Engineer: The target is an SCP2 domain-containing protein from Bacillaceae.

Target sequence: MTEIGEIFQRIGGKLKADPSLTKGLAAVYQFQFHDDGSVFQLILNGENSRIEKKEAESPQCTLVMTKEDFIRMTEGNLNGTKAFMSGRLKIKGDMGLALKLQDLFASFRKAANG

Starting nanobody sequence: EVQLVESGGGVVQPGGSLRLSCAASGFTIGSSFMYWYRQAAGIERELIASILFNDRIDYVDSVKGRFTISRDNSENTMYLQMNSLRAEDTGLYYCAAGVERYDSSGNKYYEAYWGQGTLVTVSS

Computed backbone of the complex, before any changes:
Amino acid sequence: MTEIGEIFQRIGGKLKADPSLTKGLAAVYQFQFHDDGSVFQLILNGENSRIEKKEAESPQCTLVMTKEDFIRMTEGNLNGTKAFMSGRLKIKGDMGLALKLQDLFASFRKAANG
Amino acid sequence: EVQLVESGGGVVQPGGSLRLSCAASGFTIGSSFMYWYRQAAGIERELIASILFNDRIDYVDSVKGRFTISRDNSENTMYLQMNSLRAEDTGLYYCAAGVERYDSSGNKYYEAYWGQGTLVTVSS
Repeated sequence: MTEIGEIFQRIGGKLKADPSLTKGLAAVYQFQFHDDGSVFQLILNGENSRIEKKEAESPQCTLVMTKEDFIRMTEGNLNGTKAFMSGRLKIKGDMGLALKLQDLFASFRKAANG
Repeated sequence: EVQLVESGGGVVQPGGSLRLSCAASGFTIGSSFMYWYRQAAGIERELIASILFNDRIDYVDSVKGRFTISRDNSENTMYLQMNSLRAEDTGLYYCAAGVERYDSSGNKYYEAYWGQGTLVTVSS
């Protein structure tokens, strides 16, 4: 729980420091964790990009996964296609947005600490 | 009913070529995510090529320049042209798809489907 919250806070900080990390993408991502049913949103909207610990906006792309797999994803250590094809990762809504997440997390990893 | 049927596998010498086919039924490949996987003995399946609904194509480094993924939407069939085959390419080749589905509320989600595989053996 806390580790996920810290990761999201770090991403939020990086987005505030450098809104261009979104690469012009405006989207609402929702992460729904099997472990405890918790929900986080990554809301991409330029300078107004933010993290929410709830369903604050209607998501265009929802990823249902474990917290462990989310951590691996943020580290670049999750084979997202393998996880999807095995049923470990469920994707609701826009798959094109889900595919862009790998590039987004790669950008967050490269960015200075926020 | 979604089905994926692979064909075209066989035995080939190193340096040879094979063309695999994946005939899809129960959905339209032009609006789906399509993949080729392979599985060598004792190893987990690995993704080797993908073609998305916007014709974005990706390959793993080990097959770039040798393998070509394509599709024929009129025949609802995906292909994998394999050239310059090597012993390390030996394995069971699977067609796979991420197929658009709708739940009872009309919300879109994606479901994974697999074919049964076709065997490729590259022997010296």

Analyst: Every structure and every effect on binding here is a computed prediction, presumably a reasonable guess, but not a measurement.

Engineer: Numbering sequentially along each chain, the first trial puts valine in place of Tyr109 in the binder's CDR3 loop. What happens?

Analyst: Predicted binding is weaker, so the starting design remains the reference, meaning the best design so far. Tyr109 lies against the target's Lys92, and a short, branched valine may cover that long side chain poorly. The variant has no reliable modelled pose to confirm this.

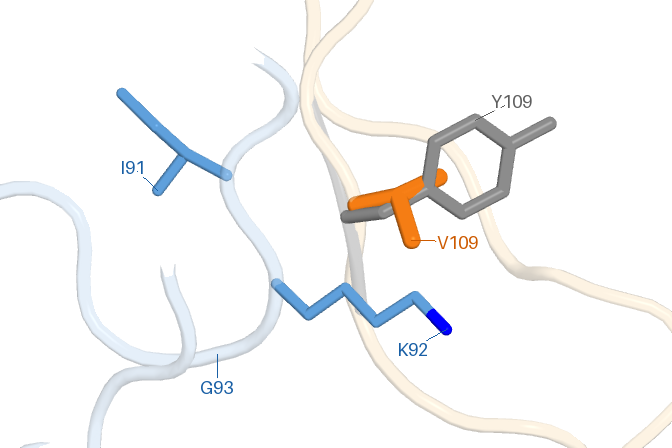
Valine in place of Tyr109, with the old side chain gray, the new one orange and target residues Ile91, Lys92 and Gly93 blue. Dashes in these pictures mark polar contacts in a single prediction; the text goes by what most predictions agree on, which may be fewer bonds.

Engineer: What about arginine in place of Tyr109?

Analyst: The calculation strongly disfavors it. Arginine would bring a positive charge next to the target's Lys92, so repulsion is a plausible cause, though the modelled complex is again too uncertain to inspect.

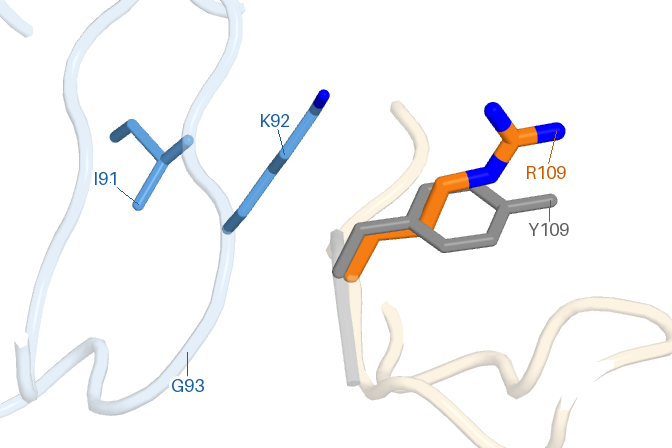
Arginine in place of Tyr109, with target residues Ile91, Lys92 and Gly93.

Engineer: One position along CDR3, how does tryptophan in place of Tyr110 fare?

Analyst: Predicted binding is much stronger, and this becomes the reference. Tyrosine rests against the target's Phe84 and Met95, while its backbone hydrogen-bonds to that of Ile91. Tryptophan keeps all this, adds packing against Ile91 and forms a hydrogen bond to the backbone of the target's Gly93. Its larger ring system probably fills this hydrophobic patch better.

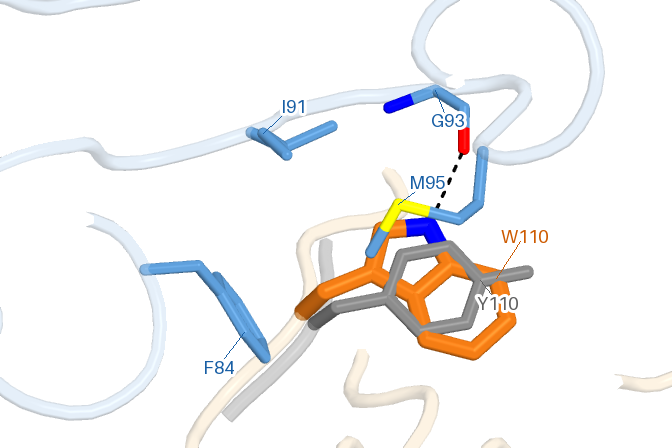
Tryptophan in place of Tyr110, with target residues Phe84, Ile91, Gly93 and Met95.

Engineer: And leucine in place of Trp110?

Analyst: Predicted binding is about the same, so tryptophan stays. Leucine meets the same three hydrophobic target residues and keeps the backbone bond to Ile91, but loses the bond to Gly93. Elsewhere, the binder's Phe53 now reaches the target's Met95 and Leu99, and the binder's Glu100 reaches Met95. The Gly93 bond therefore seems dispensable, although these new contacts may be compensating.

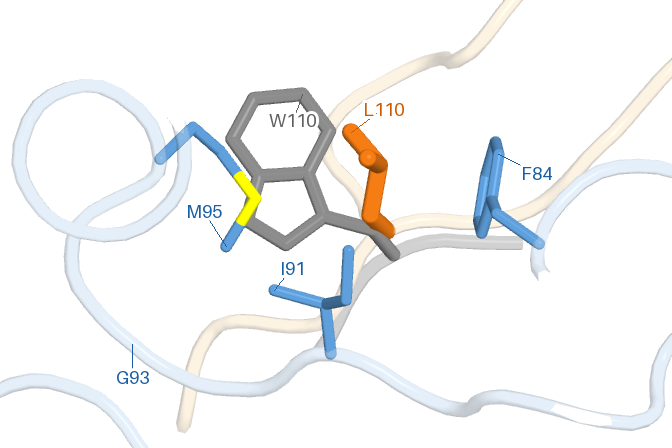
Leucine in place of Trp110, with target residues Phe84, Ile91, Gly93 and Met95.

Engineer: Still in CDR3, what does proline in place of Ala112 do?

Analyst: It is favored by the calculation and joins Trp110 in the reference. Both alanine and proline sit against the target's Phe84 and Met85, so no new partner explains the gain. Proline's compact ring may fit them more snugly, or its restricted backbone may steady the loop.

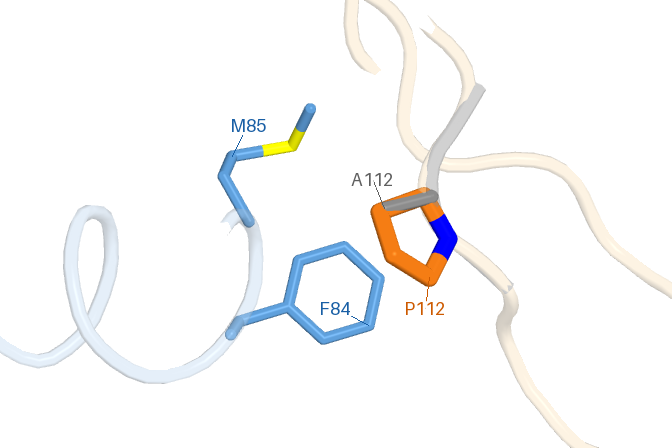
Proline in place of Ala112, with target residues Phe84 and Met85.

Engineer: How about leucine in place of Pro112?

Analyst: That makes predicted binding much weaker, and proline is kept. With no dependable pose for leucine, the cause is uncertain. It may be too bulky for the space beside the target's Phe84 and Met85, and it also gives up proline's rigidity.

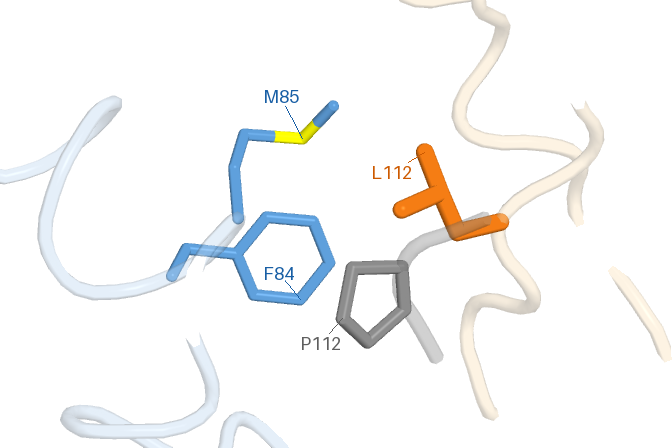
Leucine in place of Pro112, with target residues Phe84 and Met85.

Engineer: Over in CDR1, what comes of tyrosine in place of Phe33?

Analyst: The calculation has no real preference, so the reference keeps phenylalanine. Either ring contacts the target's Met95 and Leu99, and tyrosine adds a hydrogen bond to the backbone of Gly96. That bond may only repay the cost of taking the hydroxyl away from water.

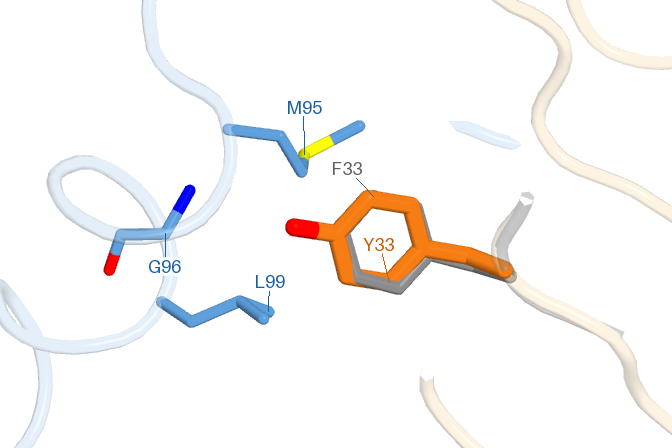
Tyrosine in place of Phe33, with target residues Met95, Gly96 and Leu99.

Engineer: What about lysine in place of Arg56, in CDR2?

Analyst: Predicted binding is essentially unchanged, and arginine stays. Neither residue makes a lasting contact with the target, and both are positively charged, so the interface probably feels little difference.

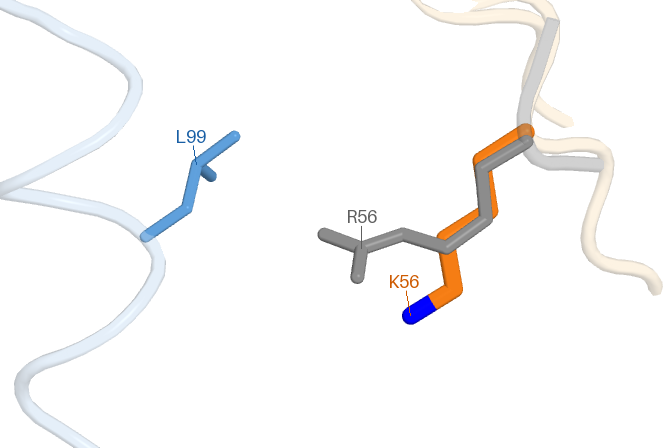
Lysine in place of Arg56, with target residue Leu99.

Engineer: Back in CDR3, how does histidine in place of Tyr109 compare?

Analyst: It is neither favored nor disfavored, leaving tyrosine in the reference. Histidine leans on the target's Lys92 just as tyrosine does. Together with the valine and arginine trials, this suggests that a flat ring suits the position, perhaps by lying along the lysine's hydrocarbon stem.

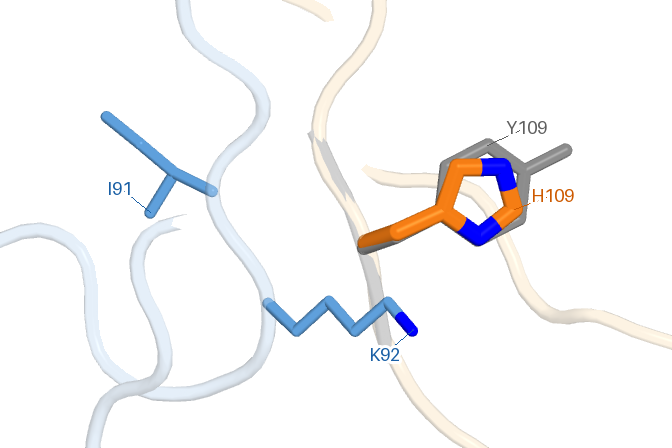
Histidine in place of Tyr109, with target residues Ile91 and Lys92.

Engineer: And histidine in place of Trp110?

Analyst: Here predicted binding is weaker. Histidine retains tryptophan's packing partners and its hydrogen bonds to the target's Ile91 and Gly93, and the binder's Leu47 gains contact with the target's Thr81. The contacts thus do not explain the loss. A smaller, more polar ring may simply be a poorer match for hydrophobic surroundings.

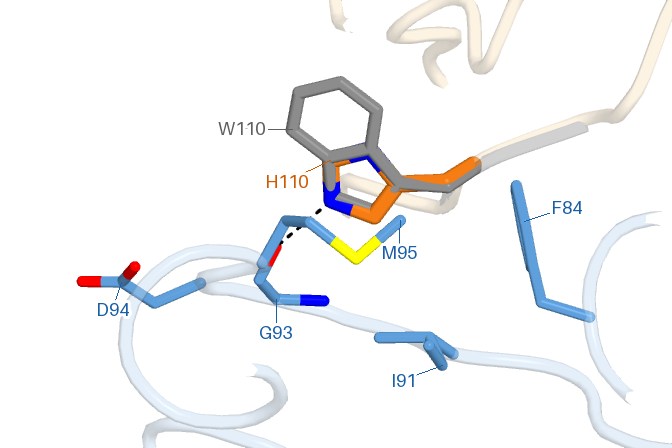
Histidine in place of Trp110, with target residues Phe84, Ile91, Gly93, Asp94 and Met95.

Engineer: With Pro112 present, what does tyrosine in place of Trp110 do?

Analyst: The reversal is heavily disfavored by the calculation. It removes both the packing against the target's Ile91 and the hydrogen bond to Gly93. Since leucine manages without that bond, the lost packing is the likelier cause.

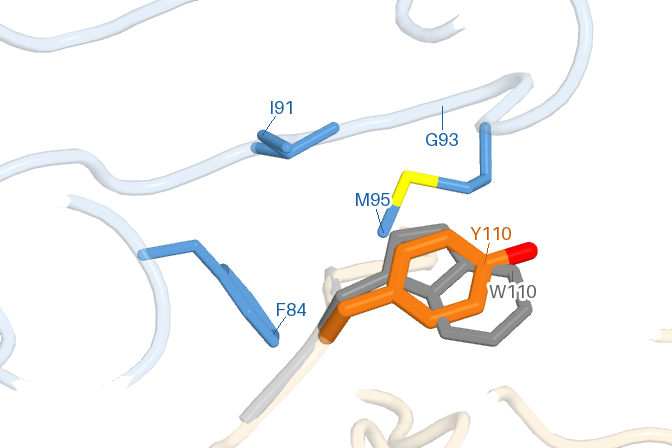
Tyrosine in place of Trp110, with target residues Phe84, Ile91, Gly93 and Met95.

Engineer: Near the start of CDR3, how does tryptophan in place of Ala97 turn out?

Analyst: Predicted binding weakens, so alanine remains. Either residue only grazes the target's Met85, and the contacts offer no clear reason for the drop. The added bulk might crowd the binder's own loop.

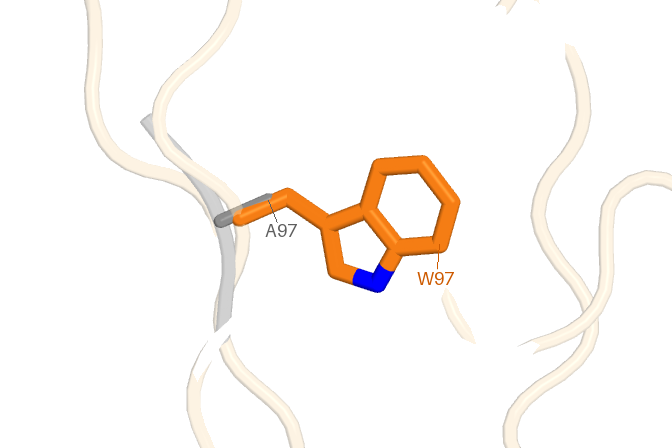
Tryptophan in place of Ala97, with no target residue near enough to be drawn.

Engineer: What does methionine in place of Trp110 give?

Analyst: The calculation disfavors this substitution. Like leucine, methionine touches the target's Phe84, Ile91 and Met95, keeps the backbone bond to Ile91 and lacks the bond to Gly93. The binder's Phe53 and Glu100 also gain contact with Met95. Such similar contacts hardly explain the different outcomes, but a flexible methionine may cost more to hold in position.

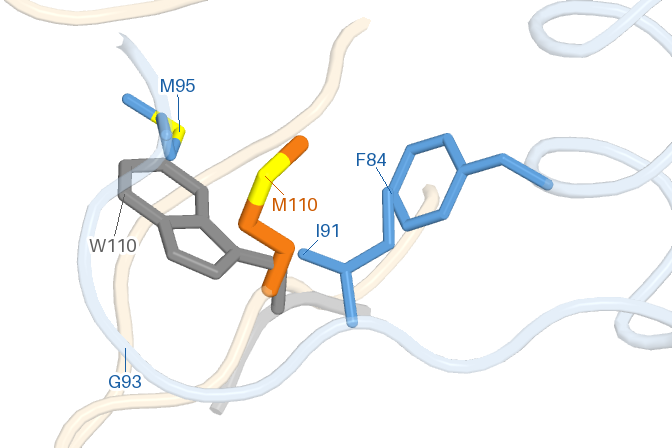
Methionine in place of Trp110, with target residues Phe84, Ile91, Gly93 and Met95.

Engineer: In CDR1 again, what about valine in place of Phe33?

Analyst: Predicted binding is stronger, and valine enters the reference alongside Trp110 and Pro112. It only brushes the target's Met95 and Leu99, which Phe33 rests against. However, the binder's Phe53 in CDR2 now settles onto Met95, Gly96 and Leu99, while a salt bridge between the binder's Glu44 and the target's Lys82 disappears. The smaller residue probably makes room for Phe53, which would also fit the lack of gain from the similarly bulky tyrosine at position 33.

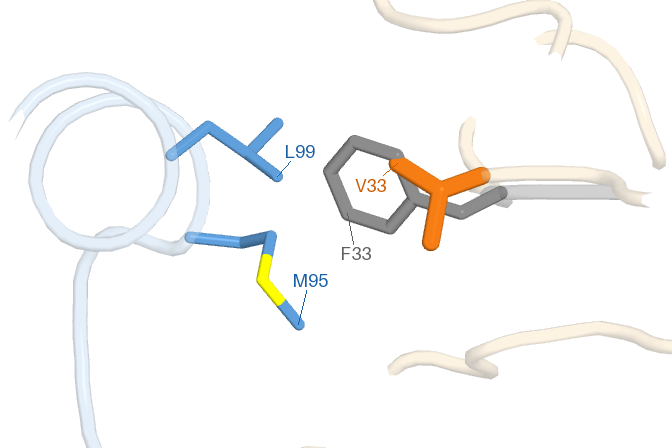
Valine in place of Phe33, with target residues Met95 and Leu99.

Engineer: With Val33 present, how does tyrosine in place of Trp110 fare?

Analyst: Predicted binding is again much weaker. Packing against the target's Ile91 and the bond to Gly93 are lost, and the binder's Phe53 also leaves the target's Gly96 and Leu99. The binder regains the Glu44 salt bridge to Lys82 and a contact from its Leu52 to Leu99, but these evidently do not compensate.

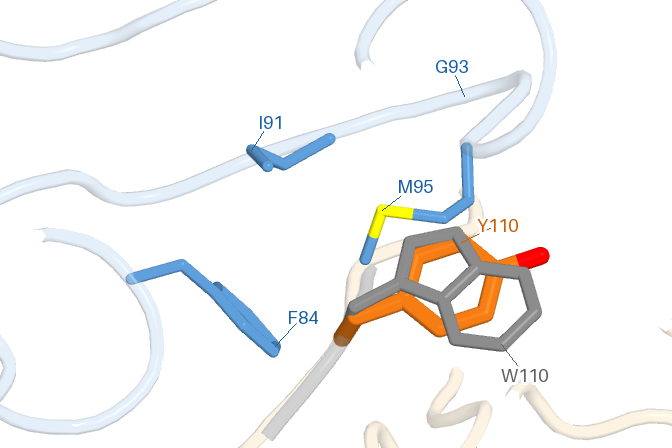
Tyrosine in place of Trp110, with target residues Phe84, Ile91, Gly93 and Met95.

Engineer: What follows from glutamate in place of the binder's Ala96, at the base of CDR3?

Analyst: It is strongly disfavored by the calculation, and no trustworthy pose emerges. Alanine makes only glancing contact with the target's Met85. A larger, charged side chain may be hard to accommodate near that nonpolar residue, or it may disturb the binder's own fold.

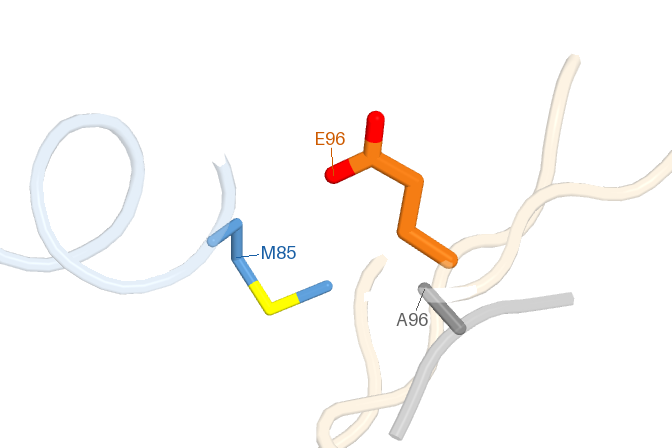
Glutamate in place of Ala96, with target residue Met85.

Engineer: And histidine in place of Trp110, now alongside Val33?

Analyst: Predicted binding is weaker, so tryptophan stays. Histidine again preserves the local contacts, while the binder's Glu44 and Leu52 regain the target's Lys82 and Leu99, respectively. The contacts leave the loss unexplained, but the repeated outcome suggests that this position needs more nonpolar surface than histidine offers.

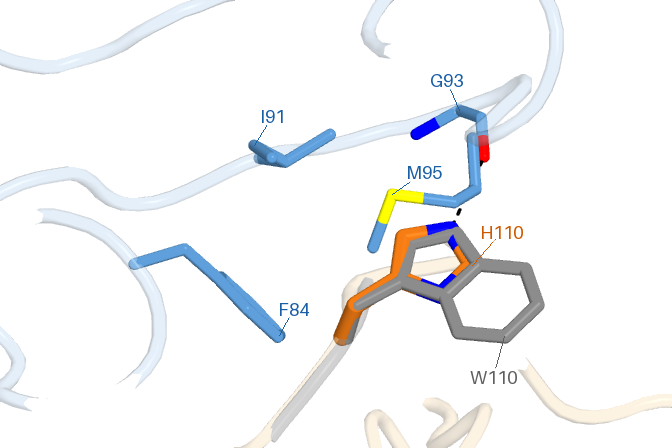
Histidine in place of Trp110, with target residues Phe84, Ile91, Gly93 and Met95.

Engineer: Which design comes out best overall?

Analyst: The one with valine in place of Phe33, tryptophan in place of Tyr110 and proline in place of Ala112. Its predicted binding is much stronger than the starting design's, and its interface is modelled with confidence.

Final sequence: EVQLVESGGGVVQPGGSLRLSCAASGFTIGSSVMYWYRQAAGIERELIASILFNDRIDYVDSVKGRFTISRDNSENTMYLQMNSLRAEDTGLYYCAAGVERYDSSGNKYWEPYWGQGTLVTVSS

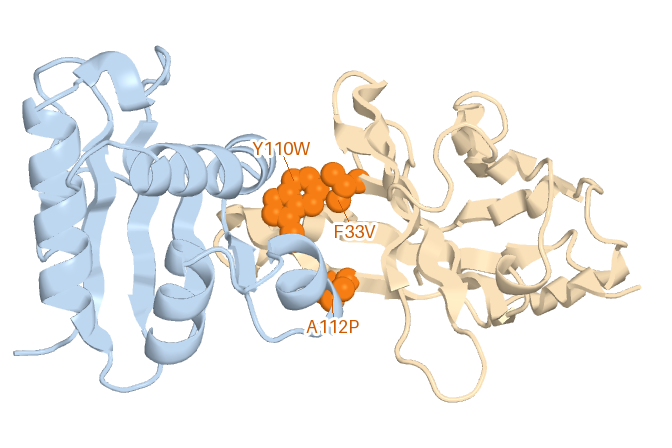
The whole final complex, with the target pale blue, the binder pale orange and the substituted side chains Val33, Trp110 and Pro112 as orange spheres.

Engineer: So what does this target want from a binder?

Analyst: The predictions favor close hydrophobic packing, supported by backbone hydrogen bonds from the binder's Lys108 and Trp110 to the target's Gly93 and Ile91, respectively. Binder position 110 does best with tryptophan or leucine against the target's Phe84, Ile91 and Met95. Position 109 suits a ring, tyrosine or histidine, beside Lys92, and position 112 suits a compact proline against Phe84 and Met85. At position 33, valine is favored over the aromatics tried, apparently letting the binder's Phe53 cover the target helix at Met95, Gly96 and Leu99. The framework residues Tyr35, Tyr37, Leu47 and Trp114 together cover the target's Thr81 and Met85, though no trial tests them.

The predictions argue against tyrosine, histidine or methionine at binder position 110, valine or arginine at 109, leucine at 112, glutamate at 96 and tryptophan at 97. Across these trials, they favor a good nonpolar fit more consistently than an extra hydrogen bond or salt bridge.